# A nanobody against a cyanobacterial eCIS core domain-containing protein

This site on an eCIS core domain-containing protein from Pseudanabaena poses a mixed chemical problem. An alanine-rich helix lies beside a largely hydrophobic strand, with charged residues around them, so a partner must accommodate nonpolar surface, backbone polarity and charge together. The structures and binding effects described here, however reasonable, come from computation and not from measurement.

Target sequence: MTLALVATIGMSDVRFFADSETKSSLADEAWGQAGSIAYQAAARTMRSKNGEGVPLENVQKRYLRRYFLNYIDRVQIIYNAQMMDRWILGNVAVHFGQVETIAQTYCDRIYLRDDYKSEDAKQLSVLAHEMVHVRQCFQNGGLDQFGYQYFVEYKRAKQKYENNLMEREAYDIQSRFAKNNQ

Starting nanobody: QVQLQESGGGLVQAGGSLRLSCTTSGFTSDNAILSWFRQAPGEEREFVGAIRLSDGGTYYADSVKGRFTISRDNAKNTFYLQMNSLKTEDTAVYYCAAMVADGDSSYNLLMNTYWGQGTQVTVSS

Computed backbone of the complex, before any changes:
């Protein structure tokens, strides 16, 4: 029964919904539940592998408040973080974009691979991207709901990271942020 | 490592009730979803319902909402599917499955699904 026969929530759910004709709402539910537990597991692992965070610096808040006023005081930043770069769902690897190799967000915690860089345009731009995910997480009602929606949008994007609407929003805001800061 | 075994299937009259059990072992964390699926002859496997181990949240397919309930025995690693107001279209092999997510020391997130062998439920008119 654990062989590669389709119709599971885990390995076969991912392959089932990727490789066969499925009803849209059932496929969305299976992907969403996978996303919920994946994000919760990843967040716990990231917390166990890294120390406690610090608030955004006042200078960072000055740059970010135009876009993220309601969230700039609600996040913790972990610098020099060990990153979880790869997610494997049964036989299928989830492939993230280049930003996720240097920063990852789990609701109110932003993990950065690099150390703090005062007023660095690149780091501020990455923070703007991750702050969109912070906002999305709060708007969805928590990490489990964020993970749910992220995986549904990933599945709807035919598993293409660059077409995930939640990532497109984050890149759009990041681009506008970078432009306004020169 | 994770093992699942269903029990409690059988023959029941329409309108009746039946409780299935899924005995589990090998869970190392609450990063898991325990689900019930069913498969009638000649049909694809159908989602029935699930319980998220982290918070006990449950959700159900529309075809069974209000009739089926998933629960967990906190003293034991046993999950139940309570099936009430059974209909002949509920006849199927019922499977429990666990989707387990775990991070590893190599900076990977791994998700695996484990299945039981299934138990037959037959609802007669």
């Amino acid at each position: 029964m654990t062989l590669a026969l389709v119709a599971t929530i885990g390995m076969s759910d991912v392959r089932f919904f990727a490789d066969s004709e499925t009803k849209s709402s059932l496929a969305d539910e299976a992907w969403g539940q996978a996303g919920s537990i994946a994000y919760q597991a990843a967040a716990r692992t990231m917390r166990s592998k890294n120390g406690e965070g610090v608030p955004l610096e006042n200078v960072q808040k000055r740059y970010l408040r135009r876009y993220f006023l309601n969230y700039i005081d609600r996040v913790q930043i972990i610098y020099n973080a060990q990153m979880m770069d790869r997610w494997i769902l049964g036989n299928v690897a989830v492939h993230f974009g280049q930003v996720e190799t240097i920063a990852q967000t789990y609701c109110d915690r932003i993990y950065l691979r690099d150390d703090y860089k005062s007023e660095d345009a690149k780091q501020l731009s990455v923070l703007a991207h991750e702050m969109v995910h912070v906002r999305q997480c709060f708007q969805n009602g928590g990490l489990d709901q964020f993970g749910y929606q992220y995986f549904v949008e990933y599945k709807r994007a035919k598993q293409k990271y660059e077409n995930n609407l939640m990532e497109r929003e984050a890149y759009d805001i990041q681009s506008r942020f970078a432009k306004n800061n020169q | 490592q994770v093992q699942l075994q269903e029990s409690g299937g059988g023959l029941v009259q329409a309108g009746g009730s039946l409780r299935l059990s899924c005995t589990t072992s090998g869970f190392t964390s609450d990063n898991a979803i325990l689900s019930w699926f069913r498969q009638a002859p000649g049909e694809e496997r159908e989602f029935v319902g699930a319980i998220r181990l982290s918070d006990g949240g449950t959700y159900y397919a529309d075809s069974v909402k209000g009739r089926f309930t998933i629960s967990r025995d906190n003293a034991k690693n046993t999950f139940y599917l309570q099936m009430n107001s059974l209909k002949t279209e509920d006849t199927a092999v019922y499977y429990c499955a666990a989707m387990v997510a775990d991070g590893d020391s190599s900076y990977n997130l791994l998700m695996n699904t484990y299945w039981g062998q299934g138990t037959q439920v037959t609802v007669s008119s």

Residues are numbered sequentially along each chain, not by an antibody scheme, and belong to the nanobody unless assigned to the target. Each mutant is made from, and compared with, the template, meaning the best design so far.

1. Met99Phe changes a CDR3 residue that rests against target Ile9, Ala34 and Ile37. The substitution is predicted to diminish binding and is set aside. No reliable binding geometry emerges, so contacts cannot explain the result; perhaps a rigid ring fits less readily than flexible methionine.

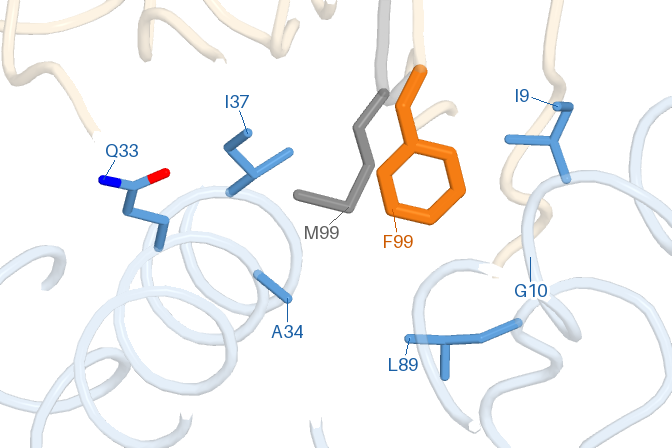
Met99Phe near target Ile9, Ala34 and Ile37, with the old side chain gray, the new one orange and target residues blue. In every panel, a dashed line is a polar contact in that particular model; some don't hold up in repeat predictions, and the text doesn't count them.

2. Ile33Ala trims a CDR1 side chain touching target Gln33 and Ile37. This is predicted to boost binding, and the mutant becomes the template. Alanine still meets target Ile37, while Tyr107 gains contact with target Met84. The smaller group may let the nanobody settle more comfortably against the helix.

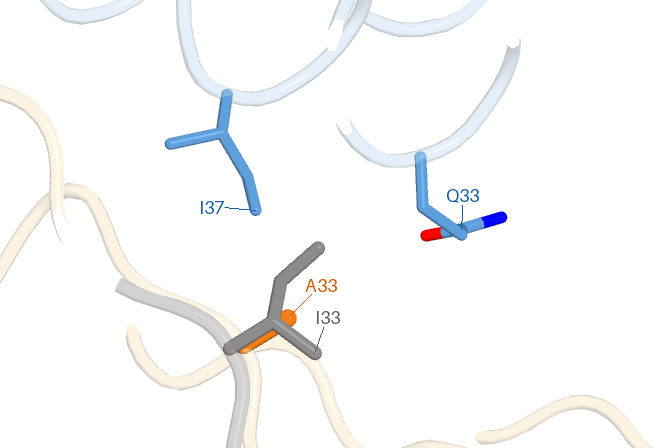
Ile33Ala beside target Gln33 and Ile37.

3. Thr113Trp enlarges a CDR3 residue that has no persistent target contact. A large boost in binding is predicted, and the substitution is kept. Tryptophan lies against target Ala30 and Gln33 and hydrogen-bonds to the former's backbone. The nanobody shifts: Ser35 hydrogen-bonds to target Gln33, and Met111 trades target Ala34 and Ile37 for target Trp87 and Ile88. Better packing along the helix, with this reseating, probably underlies the gain.

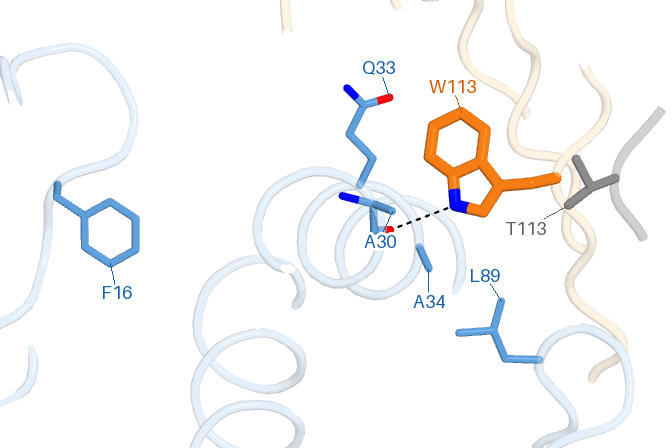
Thr113Trp with target Ala30, Gln33 and Ala34.

4. Asn31Asp and Tyr107Gly come together. In CDR1, Asn31 touches target Ala41 and hydrogen-bonds to target Arg44; in CDR3, Tyr107 covers target Lys49, Gln82, Met83 and Met84. The pair is predicted to diminish binding and is dropped. In a shifted pose, Asp31 forms a salt bridge with target Arg44, and Gly107 makes backbone hydrogen bonds with target Asp85 and Arg86. Lost aromatic packing may outweigh these gains, though neither substitution is tested alone.

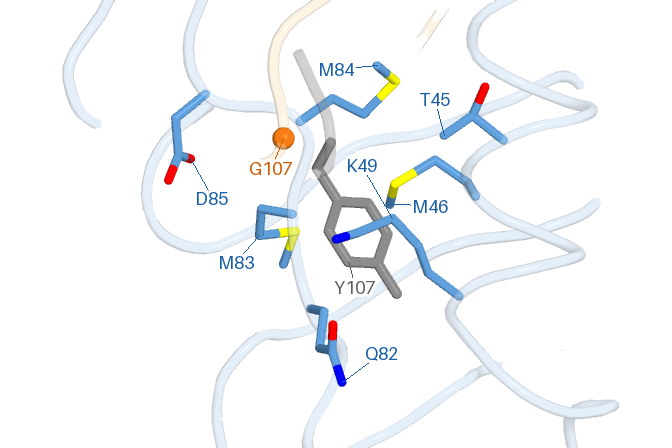
Tyr107Gly among target Lys49, Gln82, Met83 and Met84.

5. Tyr59Asn alters a CDR2 residue hydrogen-bonded to target Glu29, while Ala101Leu enlarges a CDR3 residue touching target Ile37. Together they are predicted to diminish binding greatly, so the template stands. Asn59 only grazes target Gln33, Leu101 meets target Ala41, and Ser35 loses its hydrogen bond. Lost polar contacts and crowding at the helix could both contribute.

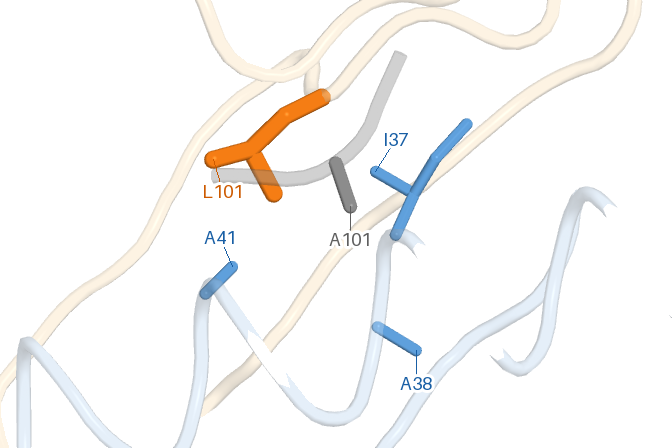
Ala101Leu beside target Ile37, Ala38 and Ala41.

6. Ala101Val replaces just the alanine lying against target Ile37. Predicted binding is sharply diminished, and alanine stays. Like leucine, valine contacts target Ala41 instead. The pose shifts, parting Ser35 from target Gln33 and Tyr107 from target Lys49 and Met84. There seems to be little room here for more than a methyl group.

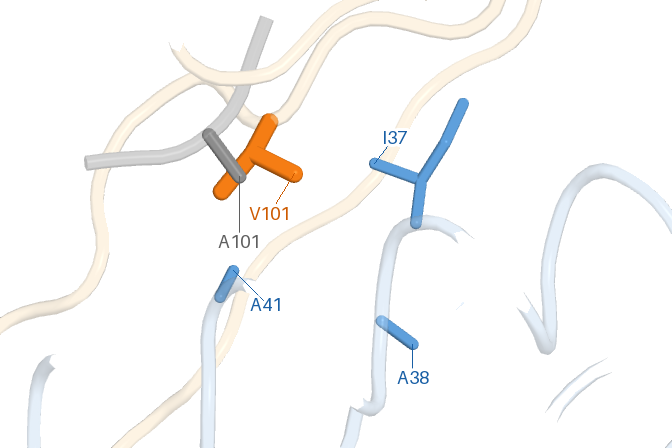
Ala101Val beside target Ile37, Ala38 and Ala41.

7. Arg52Thr replaces the CDR2 arginine that forms a salt bridge with target Asp144. It is predicted to diminish binding severely and is not retained. The nanobody adopts a different pose, with Thr52 against target Ile88 and Leu89. The charge pair probably helps orient the partners, a role that short, neutral threonine cannot fill.

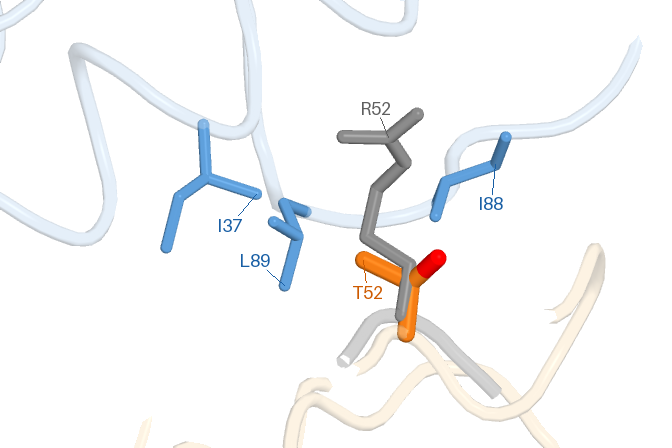
Arg52Thr near target Ile37, Ile88 and Leu89, with the template laid onto the new pose.

8. Met99His puts a polar ring where methionine touches target Ala34 and Ile37. The prediction is for greatly diminished binding, and methionine remains. As with phenylalanine, no dependable pose is available to interpret. Both results suggest a preference for a pliable, nonpolar chain.

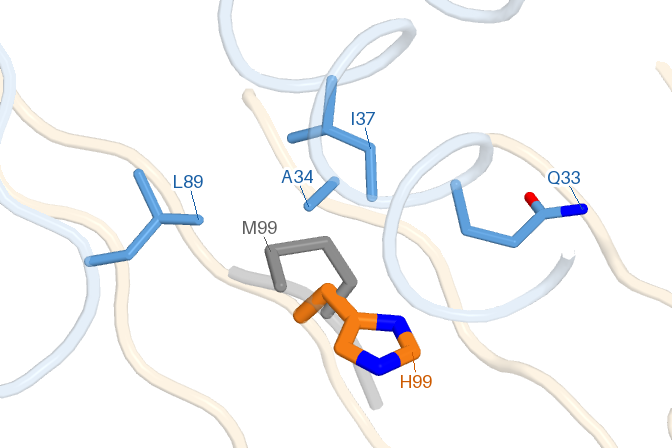
Met99His near target Gln33, Ala34, Ile37 and Leu89.

9. Met111Thr shortens a CDR3 residue nestled among target Ala38, Trp87, Ile88, Leu89 and Phe151, whose backbone pairs with target Ile88 and Gly90. The change is predicted to diminish binding strongly and is discarded. Threonine preserves the pairing and adds a hydrogen bond to the backbone of target Ile88, but packs only against target Ala38 and Leu89. The extra bond apparently cannot repay the lost hydrophobic contact.

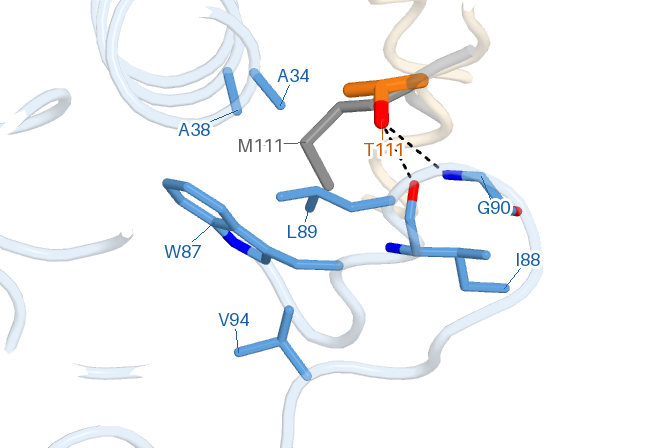
Met111Thr among target Ala38, Trp87, Ile88 and Leu89.

10. Tyr59Arg and Leu110Tyr replace, respectively, a hydrogen-bond partner of target Glu29 and a CDR3 residue resting on target Ile88. The pair is predicted to boost binding greatly, and both enter the template. Arg59 forms a salt bridge with target Glu29, Tyr110 still covers target Ile88, and Tyr107 gains target Thr45. Charge complementarity is a plausible cause, but the broader ring at 110 may share the credit.

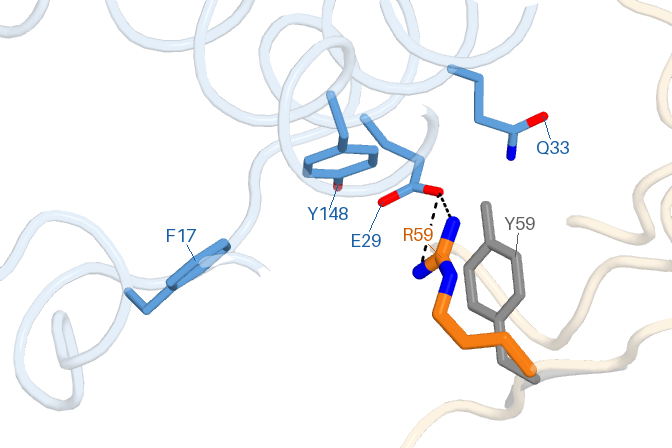
Tyr59Arg with target Glu29, Gln33 and Tyr148.

11. Leu109Gly removes a CDR3 side chain lying against target Ala38 and Trp87. Binding is predicted to diminish steeply, so leucine stays. Glycine keeps the backbone hydrogen bonds to target Arg86 and Ile88, but the packing disappears, and Asn108 loses its bond to the backbone of target Arg86. An unfilled hydrophobic space and a looser loop are likely costs.

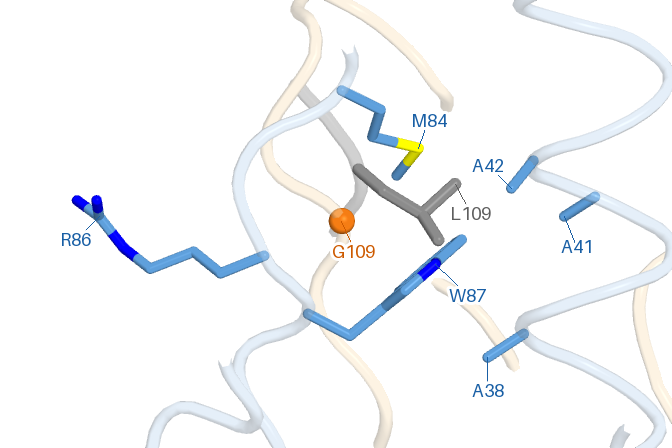
Leu109Gly among target Ala38, Arg86 and Trp87.

12. Ser35Tyr and Ser106Phe exchange serines for aromatics. Ser35 hydrogen-bonds to target Gln33, whereas Ser106 only brushes target Asp85. This mutant has greatly diminished predicted binding and is left behind. Tyr35 bonds to and rests on target Gln33, and Phe106 skims target Lys49 and Met83. Tyr107 gains a backbone bond to target Arg86 but loses target Thr45, Lys49 and Gln82, suggesting that added bulk at either position dislodges its ring.

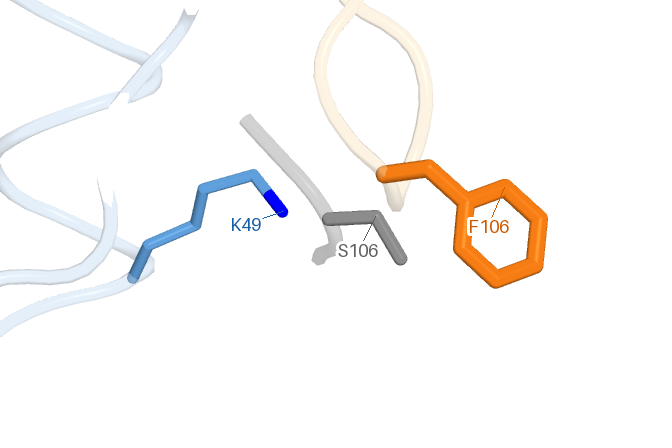
Ser106Phe beside target Lys49.

13. Met111Phe places a ring where methionine reaches target Ala38, Phe151 and the strand around target Ile88. It is predicted to diminish binding heavily, and the template is unchanged. In a shifted pose, phenylalanine meets target Ala34, Ile37, Ala38 and Leu89, and the backbone bonds to target Ile88 and Gly90 vanish. Hydrophobicity seems insufficient without a shape that permits strand pairing.

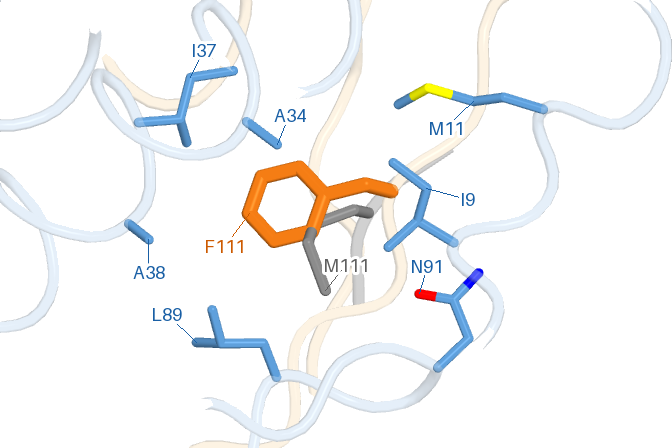
Met111Phe near target Ala34, Ile37, Ala38 and Leu89, with the template laid onto the new pose.

14. Trp113Phe replaces the indole that lies against target Ala30 and Gln33 and hydrogen-bonds to the helix backbone. Strongly diminished binding is predicted, so tryptophan is retained. Phenylalanine contacts target Phe17 instead, and Met99 gains target Phe17 and Leu89. The ring appears to favor another neighbor, leaving this part of the helix less well covered.

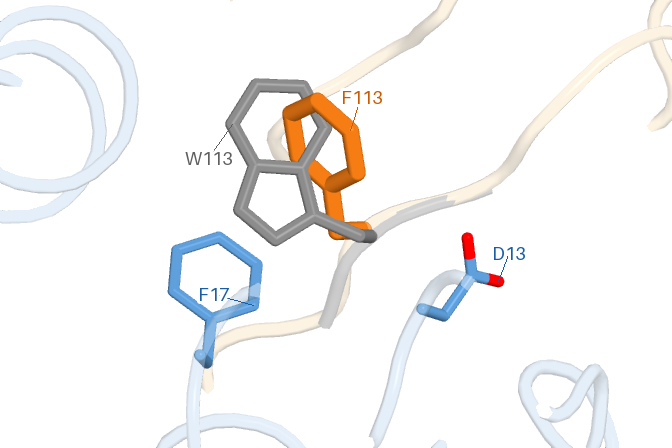
Trp113Phe near target Asp13 and Phe17, with the template laid onto the new pose.

15. Asn31Tyr enlarges the residue that touches target Ala41 and hydrogen-bonds to target Arg44. The substitution is predicted to diminish binding greatly and is not adopted. Tyrosine finds no lasting partner, the pose shifts, the Arg52 salt bridge breaks, and Ala33 and Ala101 leave target Ile37. The ring is probably too bulky for the original arrangement.

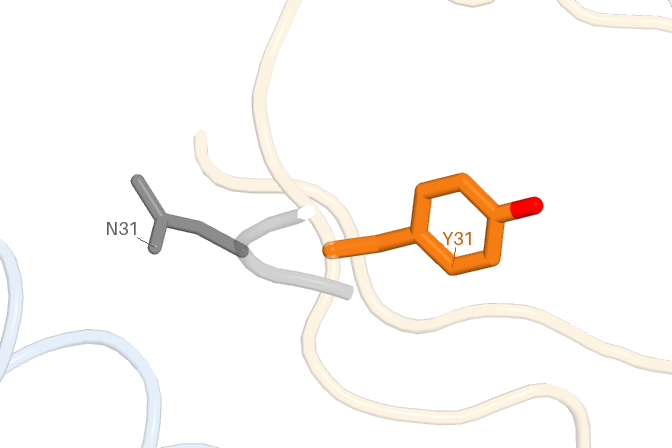
Asn31Tyr, with the template laid onto the new pose and no target residue close enough to draw.

16. Ala32Val changes a CDR1 residue that grazes target Ile37, and Trp113Leu replaces the indole against target Ala30 and Gln33. The pair is predicted to leave binding essentially unchanged, and the template stands. Val32 remains marginal and Leu113 only brushes target Ala30, but Met99 gains target Ala30, Gln33 and Leu89. Methionine may take over the helix packing, as it does not beside Phe113, although a contribution from Val32 cannot be excluded.

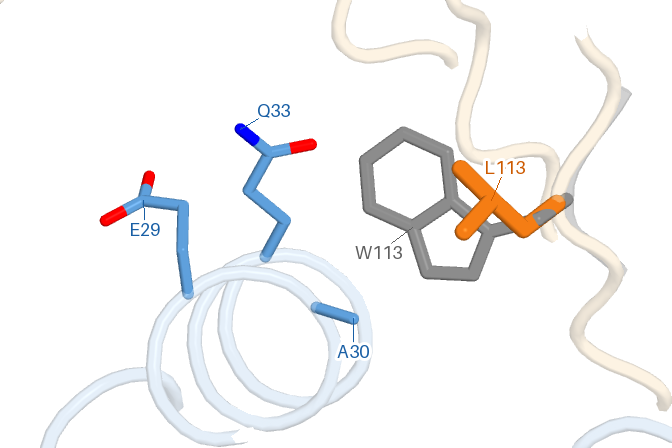
Trp113Leu beside target Glu29, Ala30 and Gln33.

The best design overall is mutant 10, which carries Ile33Ala, Tyr59Arg, Leu110Tyr and Thr113Trp. It is predicted to bind far better than the starting nanobody, and its interface is modelled with confidence.

Final sequence: QVQLQESGGGLVQAGGSLRLSCTTSGFTSDNAALSWFRQAPGEEREFVGAIRLSDGGTRYADSVKGRFTISRDNAKNTFYLQMNSLKTEDTAVYYCAAMVADGDSSYNLYMNWYWGQGTQVTVSS

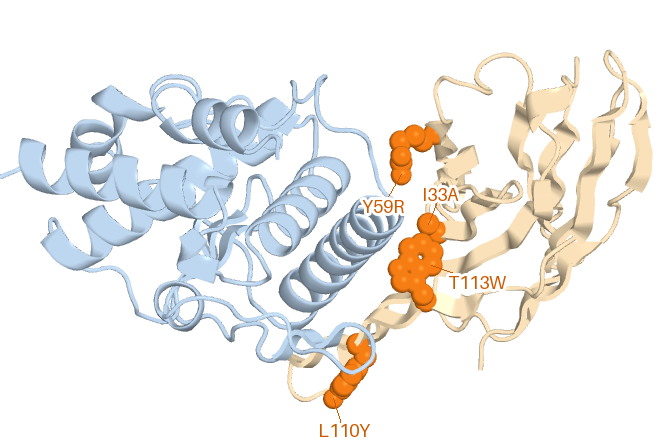
The whole final complex, with the target pale blue, the nanobody pale orange and side chains that differ from the start as orange spheres.

The predictions favor a CDR3 that pairs its backbone with the target from Asp85 to Gly90 while filling the nonpolar space between strand and helix. On the nanobody, this calls for leucine at 109, flexible methionines at 99 and 111, and probably an aromatic ring at 107. Alanines suit positions 33 and 101, which face target Ile37. Tryptophan at 113 is preferred to threonine or phenylalanine, though leucine is comparable when accompanied by Val32. Around this core, the models favor a compact polar residue at 31 and arginines at 52 and 59 opposite target Asp144 and Glu29, with Arg59 assessed only alongside Tyr110. They disfavor rings at 31, 99 and 111, branched side chains at 101, shortening at 109 or 111, and loss of the positive charge at 52.